Interviewer: A tyrosine sits between an isoleucine and an aspartate in a loop of our target, a DUF6593 domain-containing protein from Agaricomycetes.

The target is: MINKTLPFFLEDRTGVFTGSDFDDIYDRLFLRASRSSEKTAQSADETIMIYNMGRRSSSQRDYRPTQREPAIVLEFGPQGALWRISFTGSSISMPMGQYLKKTSMFGGSLSRKFRGSDGEEYKWTYKSVQDQEWTCVDSRNYLVAHYDLKPPEKPAYRTSGNILTIYEAYADLSVEILASLTIMRHIAANNL

The starting 91-residue minibinder is: MSVLEKLEEKAKRVNERIQSNSNVSEEAKEALREVFSDFLNVLSKLKEGKMDKEEAKYRALRNLKRIFYTAYFYGIPTDSIEELIELYYEL

Here is the predicted structure of the unmutated complex.
């Protein structure tokens, strides 16, 4: 018998990895990726802030943020170069290449691993499972999360139709899962 | 028959078909029974004028999405649920 608690089914509002809301259909979790409105022509080209917005009230149409500072900050350099990831709660900052390491010297950039805040190792792979654009597994190859594109023939119901599924056991990693996914989607979009 | 009454009738039929399907696990049946009941309760309140129309439409759509993704997670074909969602947009 598999865990009776349903995964989080986070609806991706925009489908744009630089800015979107990820809202669980059961209102158990709400994440936000937001592009910085502050920019300079001579600094990092792009900054994406990852927020844990808490739970959405089922009686409200508008979100009520419970956290005012980002949990994770992603900074990209010129031409989309990978630069830095920062974890505001622990004041840890490191190069993205150190955070998301290729799984093989000879493999493509779209298979990478990271160490979660729980000390465990996780891996993203691209189109490795049918109907999953991105798949995240743990060190034992059990599913942790996956990002699914809306099938072209299906309607979108006031969202992009894309879904980020996070298995309930990994709820505490939800912000890290979104952050690492965002970096992976950036790598793919920029052919890095 | 009004769109609201069509929604109620179709939702009951779709749920009954799932509940009687021997290939659907009891866990899935229990989860879907609850969400279908929540959906029908919203429609009942809307019919009786006990809920603001825009609030009822919002809650009804949320319940339909819950039905859809719960069915999807348990491997239940979603065609009938998709038809139900399309009917909702006529509400």
């Amino acid at each position: 018998m598999i865990n009776k608690t349903l995964p989080f089914f986070l609806e991706d509002r925009t489908g744009v990895f630089t800015g979107s809301d990820f809202d669980d259909i059961y209102d158990r979790l709400f994440l936000r990726a937001s592009r910085s409105s502050e920019k300079t022509a001579q600094s990092a080209d792009e900054t994406i802030m990852i927020y844990n917005m808490g739970r959405r009230s089922s009686s409200q149409r508008d979100y009520r943020p419970t956290q005012r500072e980002p949990a994770i900050v992603l900074e990209f350099g010129p031409q989309g170069a990978l630069w830095r990831i920062s974890f505001t709660g622990s004041s840890i900052s490191m190069p993205m290449g150190q955070y998301l390491k290729k799984t093989s010297m000879f493999g493509g950039s779209l298979s990478r691993k990271f160490r979660g805040s729980d000390g465990e190792e996780y891996k993203w792979t691209y189109k490795s499972v049918q109907d999953q654009e991105w798949t995240c597994v743990d060190s034992r190859n059990y599913l942790v999360a996956h990002y699914d594109l809306k099938p072209p023939e299906k309607p979108a119901y006031r969202t992009s139709g894309n879904i980020l599924t996070i298995y309930e056991a990994y709820a505490d990693l939800s912000v890290e899962i979104l952050a690492s996914l965002t970096i992976m989607r950036h790598i793919a979009a920029n052919n890095l | 028959m009004s769109v609201l009454e069509k929604l109620e009738e179709k939702a009951k039929r779709v749920n009954e078909r799932i509940q009687s399907n021997s290939n659907v696990s009891e866990e899935a049946k229990e989860a879907l029974r609850e969400v279908f009941s929540d959906f029908l309760n919203v429609l009942s309140k809307l019919k009786e004028g006990k809920m603001d129309k825009e609030e009822a439409k919002y809650r009804a759509l949320r319940n339909l999405k819950r039905i859809f993704y719960t069915a999807y997670f348990y491997g239940i074909p979603t065609d009938s649920i998709e038809e139900l969602i399309e009917l909702y947009y006529e509400l």

How are swaps in the binder judged?

Designer: Every structure and outcome is a computer prediction, with nothing measured in a lab. Each variant is compared with the parent sequence, meaning the best design so far.

Interviewer: What's the likely effect of Y74H?

Designer: A predicted loss in binding. Y74, on binder helix 3, rests against target L6, while histidine finds no steady partner. The smaller, more polar ring probably suits that leucine less well.

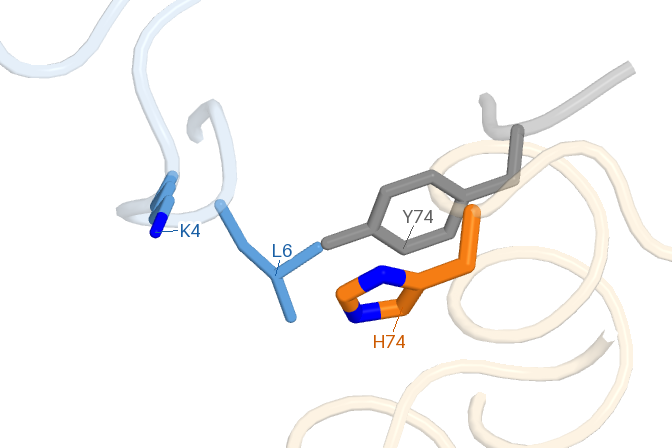
Y74H near target K4 and L6, with the old side chain gray, the new one orange and target residues blue. Here and below, any dashes link polar atoms that lie close in one sampled model; the text follows the consensus of the predictions, so the two can differ.

Interviewer: Summarise the binding consequence of R66Y.

Designer: Sharply reduced binding is predicted. From helix 3, R66 lies against target I25 and Y26, hydrogen-bonds to the I25 backbone and forms a salt bridge with D27. Tyrosine engages only Y26, which binder V35 stops touching. Arginine's charge and reach both seem useful here.

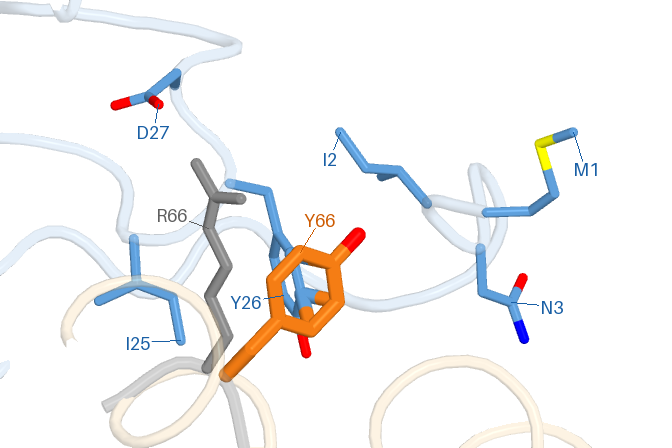
R66Y beside target I25, Y26 and D27.

Interviewer: Is F73E deleterious to binding?

Designer: Yes, in the model. F73, on helix 3, covers target L6, P7 and F9. Glutamate loses L6 and puts a charge against a nonpolar patch, which is probably costly.

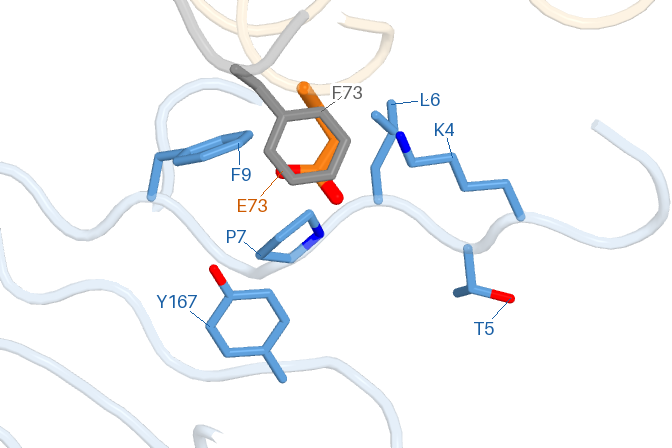
F73E with target L6, P7 and F9.

Interviewer: What's the likely effect of E27R, R62Y and Y69I together?

Designer: A large predicted loss, with no reliable placement of the binder. In the parent sequence, R62 engages target D23, D24, I25 and D27, and Y69 meets target F9, E11, I25 and I163. Binder E27 has no steady partner. No single swap can take the blame.

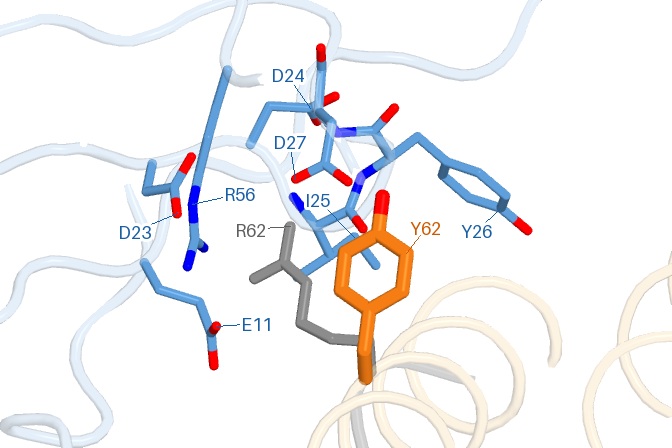
R62Y laid onto the earlier design's pose, near target D23, D24, I25 and D27.

Interviewer: Summarise the consequence of F73L.

Designer: Much weaker predicted binding. Leucine keeps target F9 but loses L6 and P7, and binder Y74 also leaves L6. Being hydrophobic is apparently insufficient without the ring's breadth.

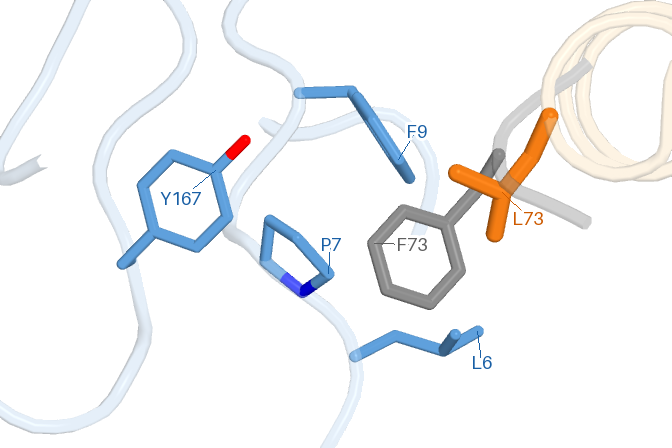
F73L with target L6, P7, F9 and Y167.

Interviewer: Is combining E27Q, R62Y and R66Y deleterious?

Designer: Yes, severely so in the prediction. Both arginines that hold the target loop at I25 and D27 are gone, a plausible cause, but the pose is too uncertain to reveal new contacts.

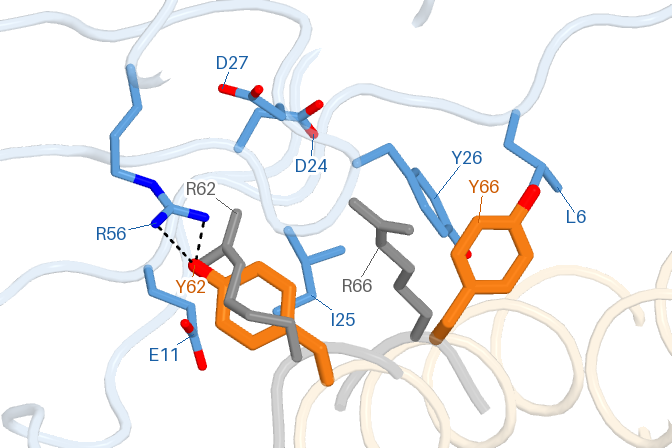
R62Y and R66Y near target I25, Y26 and D27.

Interviewer: What would you expect from D52A, K65L and E86D?

Designer: A loss in modelled binding. Leucine gives up K65's salt bridge to target E11 and its hydrogen bond to the Y157 backbone, only grazing E11 and I25. On helix 4, the shorter D86 loses a hydrogen bond to target Y157. Binder loop position 52 has no steady contact either way. The lost polar contacts may share responsibility.

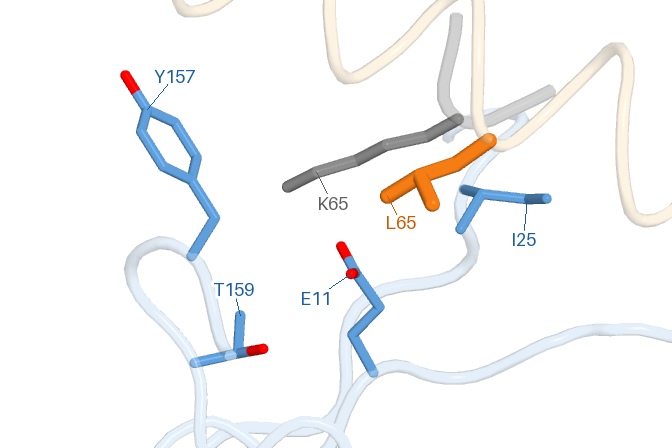
K65L among target E11, I25 and Y157.

Interviewer: Sum up K65F, F73V and Y89F.

Designer: Greatly reduced predicted binding, in a shifted pose. F65 trades lysine's polar contacts for target I25, V73 retains only target L6, and F89 moves from target Y157 to P155. Shrinking position 73 may contribute, as F73L suggests.

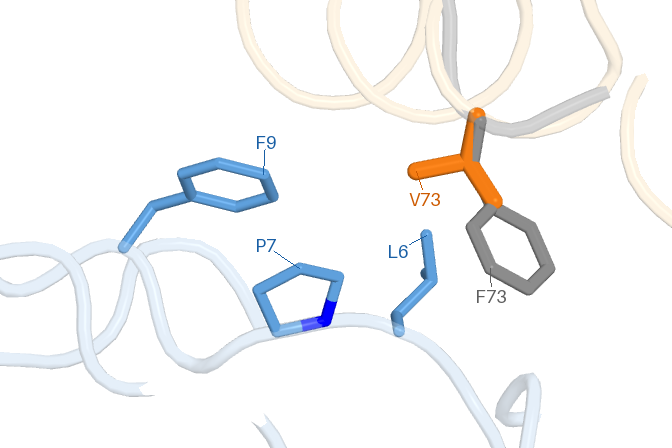
F73V near target L6, P7 and F9, with the old binder laid onto the new pose.

Interviewer: Is E27Q with R62E deleterious?

Designer: Yes, it is predicted to be. Q27, on helix 2, gains a hydrogen bond to target T5, but E62, on helix 3, loses arginine's contacts and brings a negative charge near target D27. Repulsion is a reasonable suspect. The starting design remains the parent sequence.

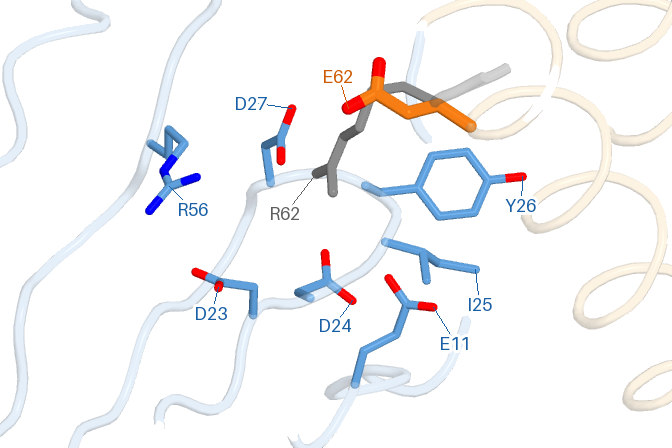
R62E near target D23, D24 and D27.

Interviewer: What's the likely effect of R17E, L61Y and Y88W?

Designer: A predicted gain, and this becomes the parent sequence. None of these positions has a steady target contact beforehand. Now Y61 on helix 3 and W88 on helix 4 both settle against target A156 and Y157, while E17 on helix 1 stays unengaged. Target K154 also switches its salt bridge from binder E82 to E86. The larger aromatics plausibly cover more of that loop, though no swap is isolated.

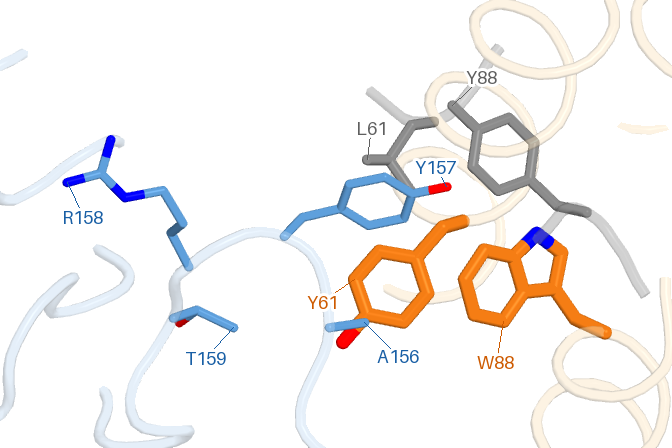
L61Y and Y88W beside target A156 and Y157.

Interviewer: Summarise the binding consequence of R62M.

Designer: Essentially unaltered in the model, so R62 stays. Methionine merely brushes target I25, giving up salt bridges to E11 and D27 and hydrogen bonds to the target backbone. The contacts don't explain this tolerance, but it suggests those bonds are dispensable here.

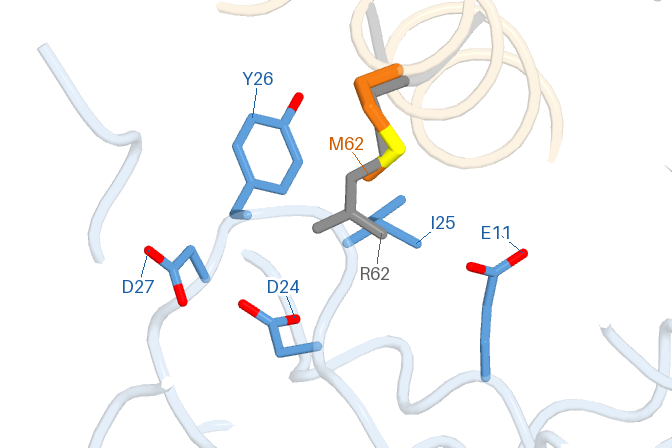
R62M near target E11, I25 and D27.

Interviewer: Is Y61L with F73E deleterious?

Designer: Yes, strongly, by prediction. L61 keeps target Y157, but both it and binder W88 lose target A156. E73 again lets go of target L6. Two separate patches probably suffer at once.

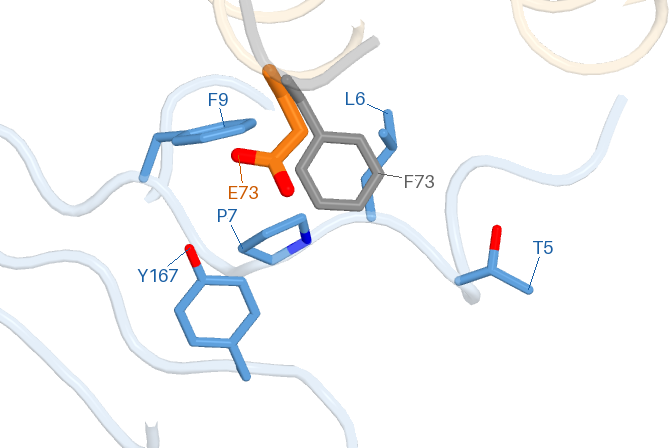
F73E beside target L6, P7 and F9.

Interviewer: What's the likely effect of E30V and R66L?

Designer: A large computed loss, and the binder shifts. V30, on helix 2, drops glutamate's contacts with target M1. L66 still touches target I25 and Y26 but cannot make the backbone hydrogen bond or the D27 salt bridge. Alongside R66Y, this suggests packing alone is inadequate there.

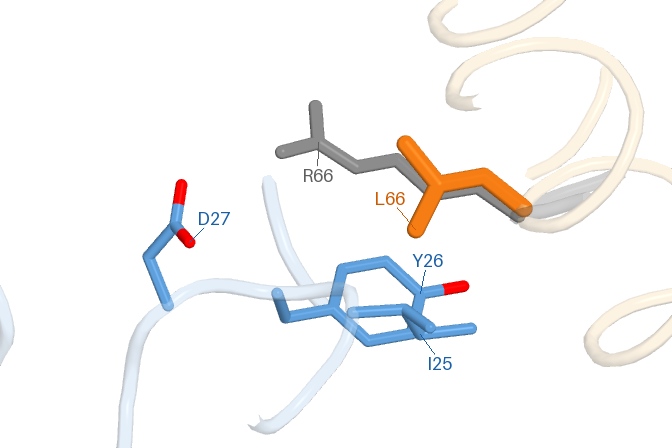
R66L with target I25, Y26 and D27.

Interviewer: Summarise Y69I with T70L.

Designer: Reduced binding is expected, again with an altered pose. On helix 3, I69 keeps target F9 and I25 but misses I163. L70 loses threonine's hydrogen bond to target Y26 and only skims L6 and Y26. Either loss could matter.

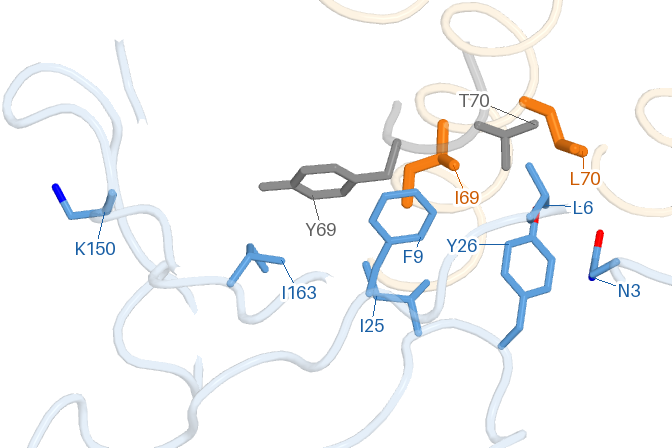
Y69I and T70L among target F9, I25, Y26 and I163.

Interviewer: Is Y69H deleterious?

Designer: No, it is predicted to be advantageous, and it joins the parent sequence. Histidine touches target F9, I25 and I163 just as tyrosine does, so the contacts leave the gain unexplained. A smaller flat ring may simply fit more comfortably.

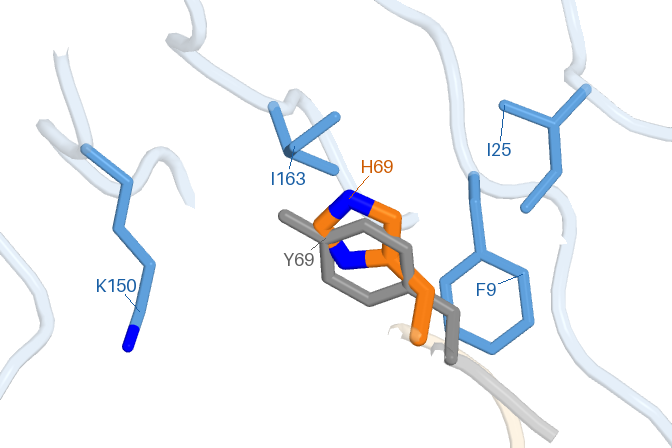
Y69H with target F9, I25 and I163.

Interviewer: What's the likely effect of R66L and Y89R?

Designer: A steep predicted loss, leaving no trustworthy pose. Leucine cannot supply R66's polar bonds, and the other swap removes a helix 4 ring that leans on target K154 and hydrogen-bonds to its backbone. Their separate costs are unknown.

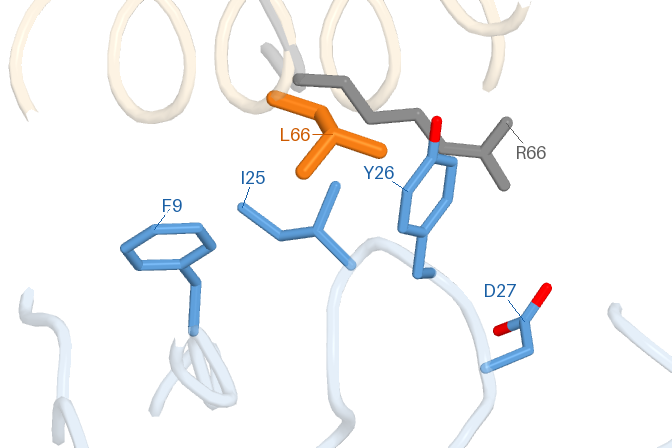
R66L near target F9, I25, Y26 and D27.

Interviewer: Summarise the consequence of F39E with K57L.

Designer: Enhanced predicted binding, so both are kept. Position 39, on helix 2, has no steady target contact before or after, and L57, on helix 3, loses lysine's faint touch on target Y157. Elsewhere, binder Y58 gains target R158, binder Y89 gains target P155, and target K154 returns to binder E82. Meanwhile, binder Y61 loses target A156, and binder K65 loses its salt bridge to target E11. The benefit looks indirect, and its source is unclear.

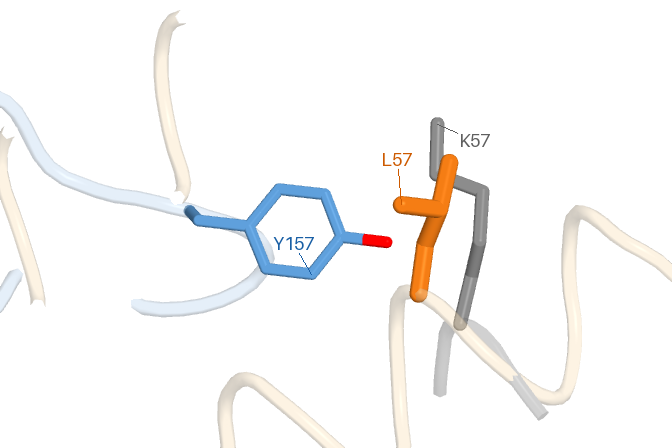
K57L beside target Y157.

Interviewer: Which design comes out best overall?

Designer: The one carrying R17E, F39E, K57L, L61Y, Y69H and Y88W. It has a confidently modelled interface and is predicted to bind far better than the start.

Its sequence is: MSVLEKLEEKAKRVNEEIQSNSNVSEEAKEALREVFSDELNVLSKLKEGKMDKEEALYRAYRNLKRIFHTAYFYGIPTDSIEELIELWYEL

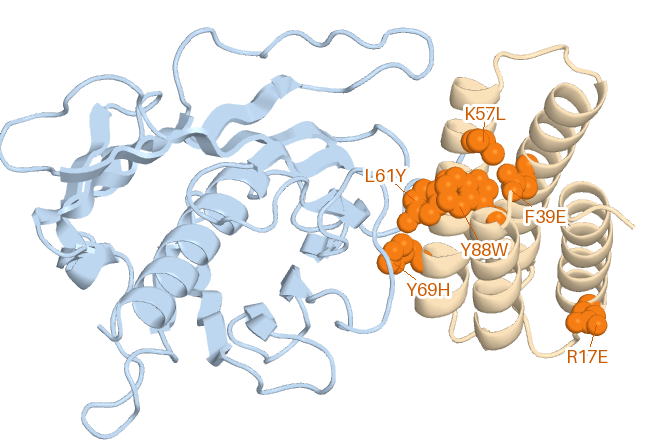
The final complex, with the target pale blue, the binder pale orange and side chains that differ from the start as orange spheres.

Interviewer: What does this target want from a binder?

Designer: The predictions favor an interface built around helix 3. Arginine at 66 supplies both packing and polar bonds to the target's I25, Y26 and D27 loop, with binder T70 hydrogen-bonding alongside. Phenylalanine at 73 and tyrosine at 74 suit the nonpolar patch around target L6, and histidine at 69 fits against target F9, I25 and I163. Large aromatics at 61 and 88 appear to suit the target's Y157 loop, though that evidence comes from combined swaps.

The predictions disfavor trading R66 for an uncharged side chain, putting leucine or glutamate at 73, or using histidine at 74. Position 62 tolerates methionine despite arginine's many contacts, but variants with glutamate or tyrosine there fare worse, always in the company of other swaps.